The target is a DUF559 domain-containing protein.

Target sequence: MDLELFLARRGGVARRSDILRAGFQRIQLDASVAAGRLYRPQRGVYAVFKADRDLLAAFRANGQLTCVSAARFYGLWVLHPPQALHLSCGNGVPKRGVIDHGACVHEATLAYPVAALADVLLHALRCLPELEALVMVQSATGAGQISVSFLRKKLIGNRNGRARAVLDLLIPRADSLLEVLAHTHFVRAGLKVRMHVDLPGVGEVDCLVEECLAVELDGSSHFEPKQIKKDHRRNKAGMLGGHLTLHYFYDDVVHQPKAMVEEIRALLHLWATGRFAPNHW

Starting minibinder: GLVRFRRLETTLRYGKGKKIILPFGYRLKDAPEMDKEFDDFVKGIVKALPKIKFKISREITDWEEEVN

Predicted complex (target, then binder):
């Protein structure tokens, strides 16, 4: 295996001990530094010039990336990118400009300085605003990387009530962060919501609100010219019981959720009083 | 016997790509009353959301189908 490829697979930086343990020789490291292909950001650490800046910072702090700063290493959804670096510094004094989450409890599973997923999510649940933690946890549990029951067992006690409440907002399946966020907004508005409902003659819709309004998130393809032609045959089969369909996008769900809910409430009120009320369903 | 149907699809567009879509079907013989009631429902939506400026479009499809 090529030395630069080995480093690239680790974010472009590794400890000398790990490089040697992988079977590379010290003379190769020295030659690569002399040739300008690698550099030494600190004693015992070697990097390519495009090395991951967050990993470099974790090495400098003798800590591990965690919380929102570790999300991308596990493929987690992130609502708002971190503005400060989140680290776990087990025995060090935190450096300025870093949010230190203290020691990790779970054994790290990666060869580079990123906390175990369990610690990443527990730190996020205790640290981040509610919806930011929610989307990270939803993506991890939805991918099968960790279970809700495991996280709940780690959050026993009076100090973890807010974190446990975030877990109660999780849904069994979300195909995007918009789905878990929209679900949260609808439920908190007192609306009945079912997710991923298969409607006869229509197909699967993202949300069904109050058993009568279909809500699509992120721009439904059934309004494309090609989709409309296919849906014409499905809709023909069920035309006497059609559904009112609303479309919302990222900005509606993330930045203007109250306006989204107000529009839905207005339509529910009108729908309940009109000829095309749920009895056509 | 052969029955004639109409599908009336109204799309209310507003904001940056937002849409409300109303796909309704009925027997063509009922179209005078159903078209009026559907138009009144669309007007009701506009009235219920007075701060929103809608662009409204309609698509009508008629067809025959054997029933029985």
């Amino acid at each position: 295996m090529d030395l630069e490829l080995f480093l690239a697979r680790r974010g472009g930086v590794a400890r000398r001990s790990d490089i040697l343990r992988a079977g590379f020789q010290r003379i190769q490291l020295d030659a690569s530094v002399a040739a300008g292909r690698l550099y030494r950001p600190q004693r015992g650490v070697y990097a390519v010039f495009k090395a991951d800046r967050d990993l470099l910072a974790a090495f400098r702090a003798n800590g591990q990336l965690t919380c929102v700063s570790a999300a991308r290493f596990y493929g987690l959804w992130v609502l708002h990118p971190p503005q400060a670096l989140h680290l776990s510094c087990g025995n060090g004094v935190p450096k300025r400009g870093v949010i230190d989450h203290g020691a990790c409890v779970h054994e790290a599973t990666l060869a580079y300085p990123v906390a175990a997923l369990a610690d990443v999510l527990l730190h996020a649940l205790r640290c981040l605003p509610e919806l930011e933690a929610l989307v990270m946890v939803q993506s991890a549990t939805g991918a099968g990387q960790i279970s809700v029951s495991f996280l709940r067992k780690k959050l026993i006690g009076n100090r973890n009530g807010r974190a446990r409440a975030v877990l109660d907002l999780l849904i069994p399946r979300a195909d995007s962060l918009l789905e878990v966020l929209a679900h949260t907004h609808f439920v908190r508005a007192g609306l009945k919501v079912r997710m991923h409902v298969d409607l006869p003659g229509v197909g699967e819709v993202d949300c069904l609100v109050e058993e009568c309004l279909a809500v699509e998130l992120d721009g439904s393809s059934h309004f494309e010219p090609k989709q409309i032609k296919k849906d014409h045959r499905r809709n023909k089969a069920g035309m006497l019981g059609g559904h009112l369909t609303l479309h919302y996008f990222y900005d509606d769900v993330v930045h203007q959720p109250k306006a989204m809910v107000e529009e839905i409430r207005a339509l529910l009120h009108l729908w309940a009083t009109g000829r095309f009320a749920p009895n056509h369903w | 016997g052969l029955v004639r149907f109409r599908r009336l699809e109204t799309t209310l567009r507003y904001g940056k790509g937002k849409k409300i879509i109303l796909p309704f079907g009925y027997r063509l013989k009922d179209a005078p009353e159903m078209d009026k009631e559907f138009d009144d429902f669309v007007k009701g939506i506009v009235k219920a959301l007075p701060k929103i400026k809608f662009k409204i479009s309609r698509e009508i499809t008629d067809w025959e189908e054997e029933v029985n």

All structures and effects on binding described here come from computational prediction, and none has been measured.

The first step swaps L to E at binder position 49, a loop residue that rests against target E263 and A266. Predicted affinity decreases sharply, and the variant cannot be placed reliably on the target. A likely reason is that a negative charge replaces a hydrophobic contact right beside the acidic E263. The starting design remains the incumbent.

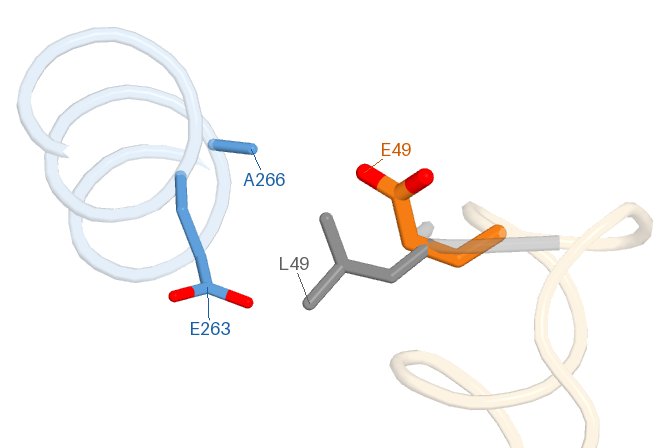
L to E at position 49 near target E263 and A266, with the old side chain gray, the new one orange and target residues blue. These views use one predicted model apiece and draw its polar contacts as dashes; some don't hold up in repeat predictions, and the text doesn't count them.

The next swap is L to V at position 49, replacing the same leucine against target E263 and A266. This is predicted to be very harmful, and again no dependable binding arrangement emerges. Valine is hydrophobic but shorter and branched near the backbone, so reach or shape probably matters too. Leucine stays.

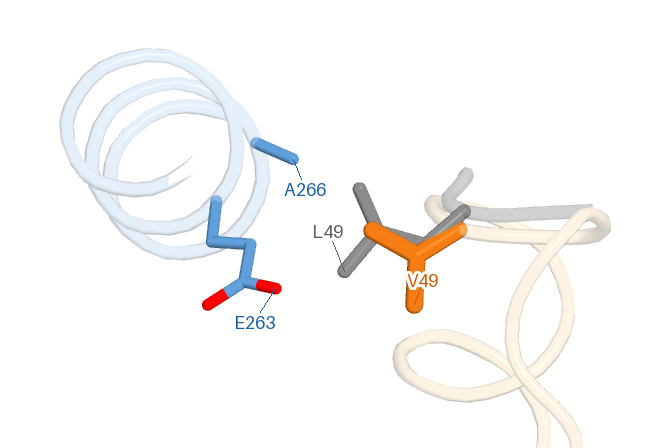
L to V at position 49, beside target E263 and A266.

Now L to F at position 49 puts a ring where leucine meets target E263 and A266. Predicted affinity is essentially unchanged. F49 keeps both contacts and adds target L267, while binder I45 loses target L270. The site appears to accept a large hydrophobic side chain, with no net reward for extra bulk. The incumbent stands.

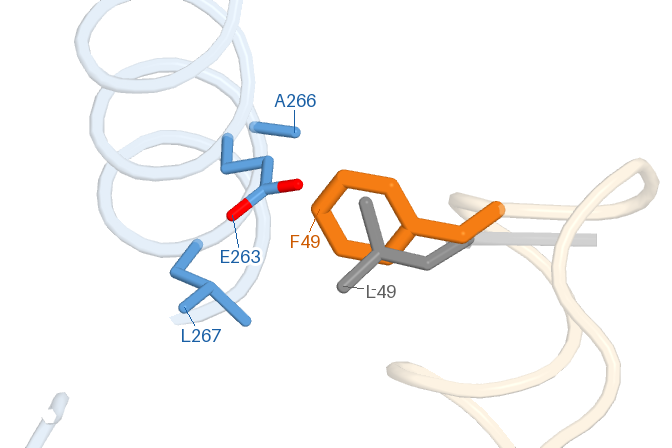
L to F at position 49, with target E263, A266 and L267.

On the binder's second strand, F to L at position 24 removes a ring that lies against target W271 and F276. The swap is predicted to be harmless, though it brings no gain and is not kept. The binder shifts, and L24 touches target M239 and F276, so one hydrophobic contact may stand in for another.

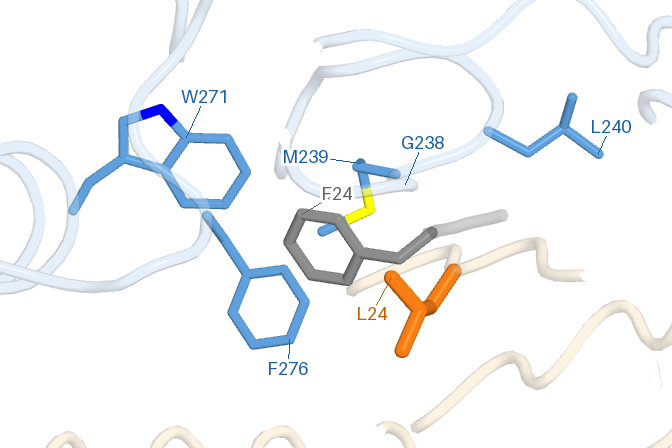
F to L at position 24, among target G238, M239, L240, W271 and F276.

Next door, P to S at position 23 replaces a proline that only grazes target H243. Predicted affinity decreases steeply, leaving no trustworthy model of the complex. So faint a contact does not explain the loss, although small, flexible serine may hold the strand's shape less well. The swap is dropped.

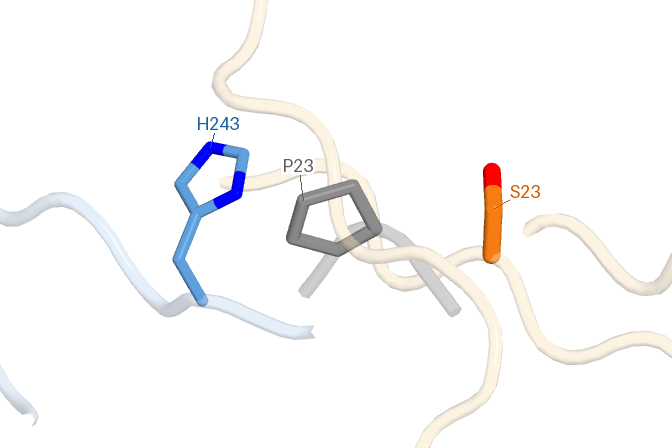
P to S at position 23, next to target H243.

The following step is K to I at position 19, where the binder's backbone hydrogen-bonds to that of target H247. The change is predicted to be harmful, and the binder's placement becomes uncertain. Isoleucine could make the same backbone bond, which suggests that lysine's length or charge matters. Lysine is retained.

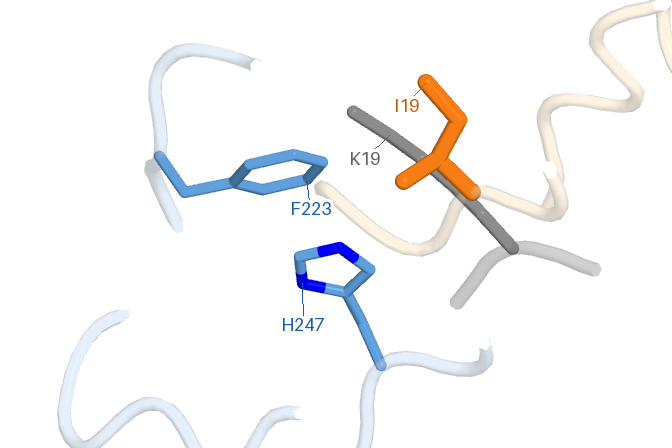
K to I at position 19, with target F223 and H247.

With F to Y at position 24, the ring touching target W271 and F276 acquires a hydroxyl. Predicted affinity increases, and this variant becomes the incumbent. Y24 lies against target P278, H280 and W281, while binder R7 gains hydrogen bonds to the backbone of target G238 and M239. Unlike phenylalanine or leucine, tyrosine has a polar tip, which may suit this loop at the end of the target chain.

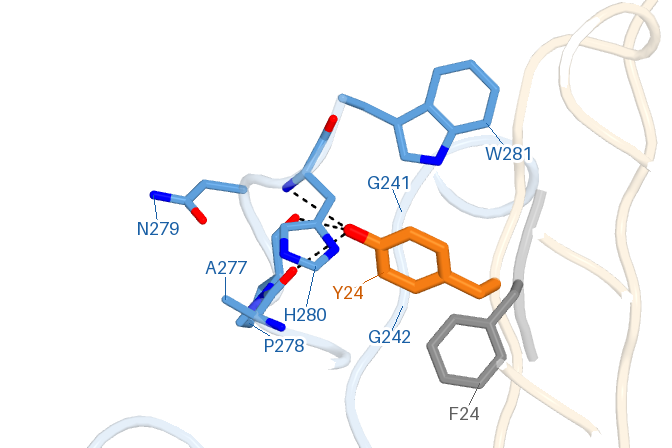
F to Y at position 24, with target G241, G242 and A277 through W281.

On the first strand, R to V at position 7 replaces an arginine that touches target M239 and hydrogen-bonds to the backbone of target G238, M239 and G241. Predicted affinity decreases. The binder moves, V7 merely brushes target I228, and binder F5, T61 and W63 lose contacts with target M239 or L240. Valine's side chain cannot donate hydrogen bonds, which probably loosens the hold on this loop. Arginine stays.

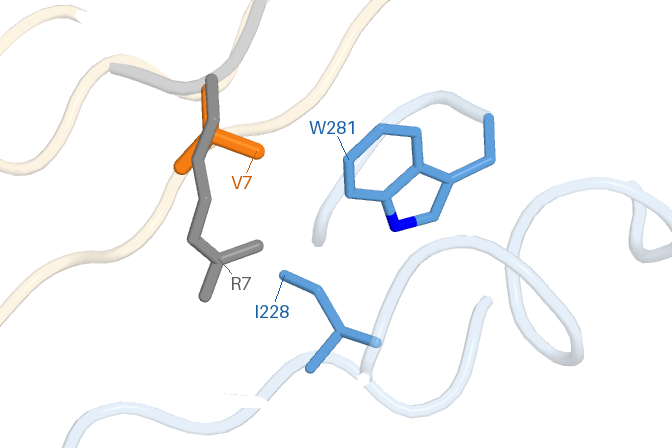
R to V at position 7, with target I228 and W281 and the old binder overlaid on the new pose.

In the binder's helix, D to E at position 40 lengthens a residue with no consistent target contact. This swap is predicted to be harmless. E40 only just reaches target R275, apparently too little to matter, and binder Y24 and T61 each give up a contact. The incumbent keeps its aspartate.

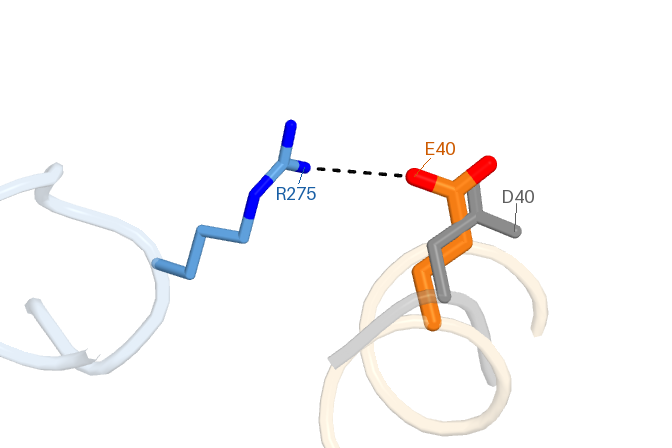
D to E at position 40, near target R275.

In the same helix, F to H at position 38 replaces a ring that leans on target F276. The prediction is that this is helpful, and H38 joins Y24 in the incumbent. Yet the histidine makes no lasting target contact. The binder repositions, bringing its P23 against target H243 while its R7 loses hydrogen bonds to target G238 and G241. These contacts do not readily explain the gain.

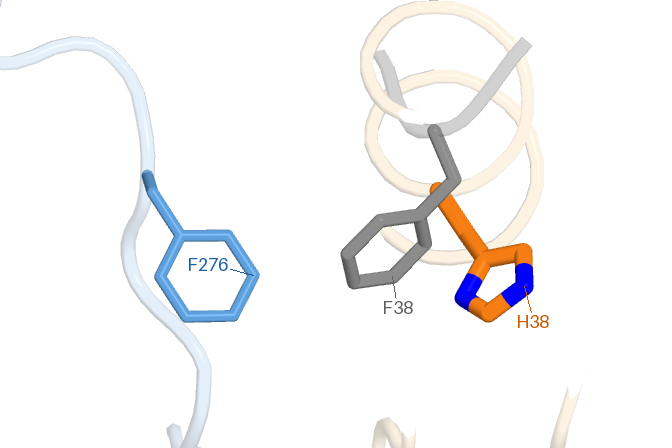
F to H at position 38, with target F276.

Back on the second strand, I to A at position 20 trims a side chain that presses against target L244 and L267. Predicted affinity increases, so the alanine is carried forward. A20 only skims target L244, T245 and L246, but the binder shifts: its E37 and D40 reach target F276, and its I45 meets target L244. Removing bulk plausibly lets the helix settle more closely on the target.

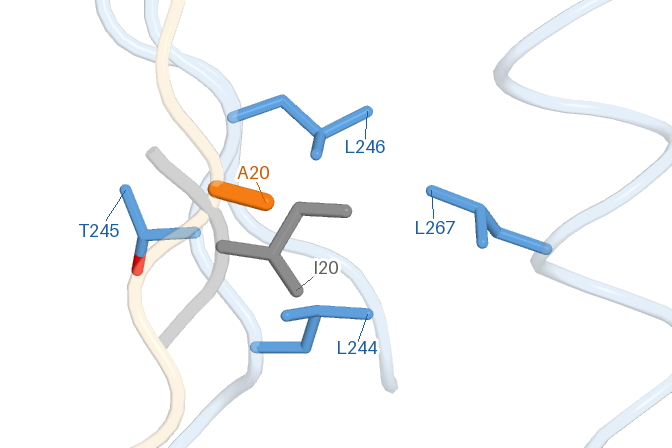
I to A at position 20, with target L244, T245, L246 and L267.

The swap K to R at position 18 alters a lysine that touches target Y248 and D252 and forms a salt bridge with target E263. It is predicted to be harmful and is not adopted. R18 keeps those contacts and adds a salt bridge to D252, while binder D40 loses target F276. The cause is unclear, but an extra charge pair evidently need not improve a prediction.

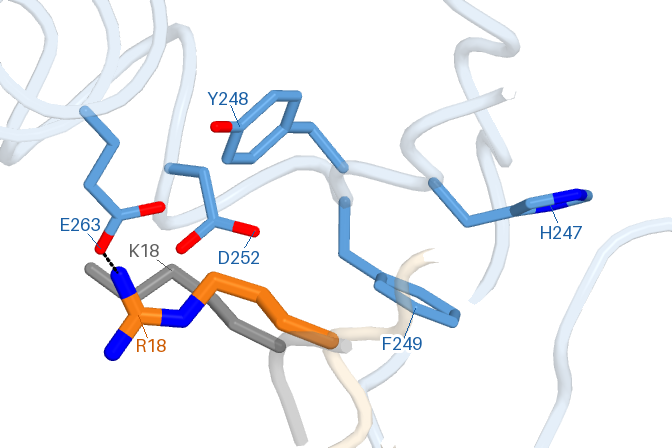
K to R at position 18, with target H247, Y248, F249, D252 and E263.

K to I at position 19 is tried again on the present incumbent, whose lysine both rests on target H247 and shares a backbone hydrogen bond with it. Predicted affinity decreases greatly, and no reliable complex is obtained. Both attempts suggest that a long, flexible, charged side chain suits this spot better than a branched hydrophobic one. Lysine stays.

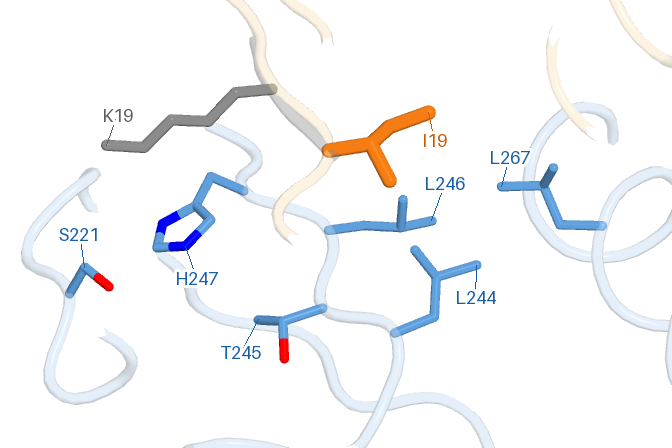
K to I at position 19, with the variant overlaid on the earlier design's pose near target S221, L244 through H247 and L267.

On the third strand, W to I at position 63 replaces a tryptophan lying against target M239. The swap is predicted to be strongly harmful and is discarded. I63 contacts target I228 instead, the binder moves, and its E37 and D40 both lose target F276. The broad ring probably helps fix the orientation of the whole binder.

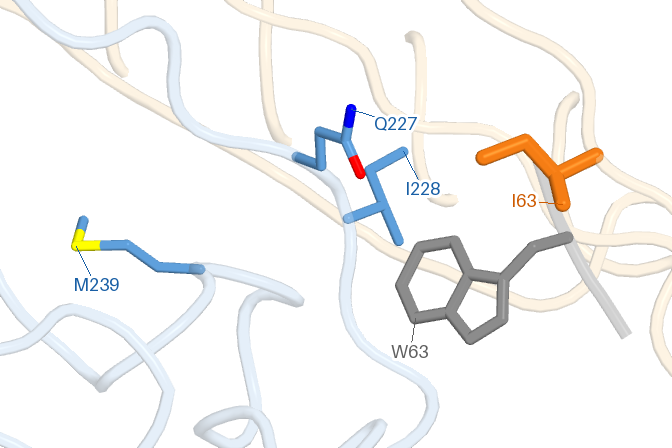
W to I at position 63, with target Q227, I228 and M239.

With P to T at position 23, the proline now touching target G242 and H243 is replaced. Predicted affinity increases, giving a new incumbent. T23 touches target M239 and forms a backbone hydrogen bond with target H243; binder G25 makes another with target G241. Proline lacks a backbone NH, so replacing it may let the strand pairing extend. Serine also has that NH but fared badly in the starting design, so threonine's strand-favoring branch, or the intervening swaps, probably matter too.

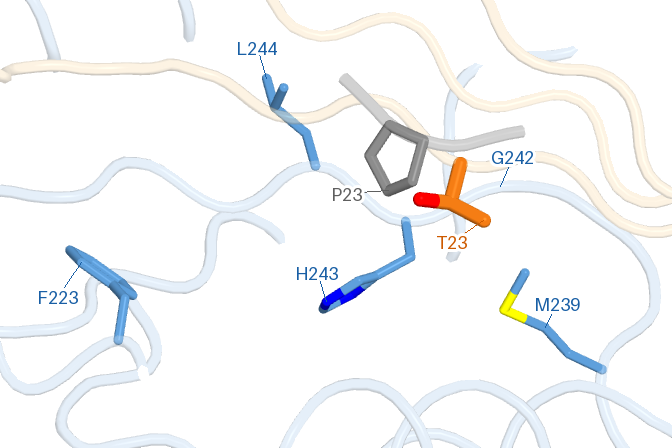
P to T at position 23, with target F223, M239, G242, H243 and L244.

The best design carries I to A at position 20, P to T at 23, F to Y at 24 and F to H at 38. Its predicted affinity is far above that of the start, and its interface is modelled with confidence.

Final minibinder: GLVRFRRLETTLRYGKGKKAILTYGYRLKDAPEMDKEHDDFVKGIVKALPKIKFKISREITDWEEEVN

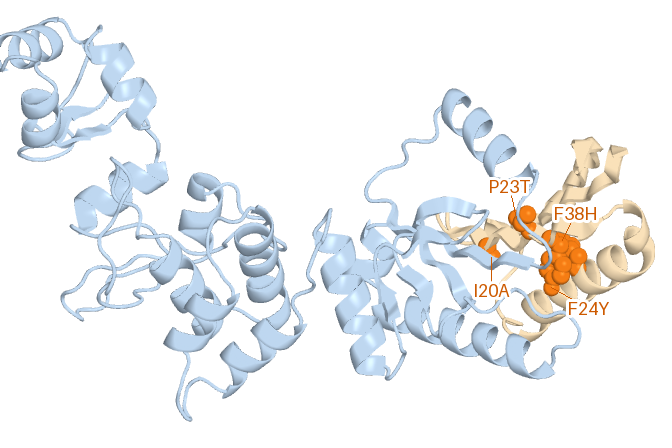
The whole final complex, with the target pale blue, the binder pale orange and the side chains that differ from the start as orange spheres.

Against this target, the predictions favor a binder strand that pairs backbone to backbone, with binder positions 19, 21, 23 and 25 meeting target H247, T245, H243 and G241. Along that strand they favor lysine at 18, bridging to target E263, lysine at 19, a small side chain at 20 and threonine at 23. Tyrosine is preferred at 24, where it finally lies against target G241 and G242 and hydrogen-bonds to the backbone of target F276.

Hydrophobic side chains supply much of the rest. Binder L22, F41 and I45, none of which was varied, cover target L244, L267, L270 and W271. Binder position 49 needs a large hydrophobic residue such as leucine or phenylalanine, and 63 favors tryptophan, finally against target K236. Histidine is preferred to phenylalanine at 38, although it makes no steady contact.

The predictions argue against glutamate or valine at binder position 49, isoleucine at 19 or 63, arginine at 18 and valine at 7, and against serine at 23, at least in the starting design.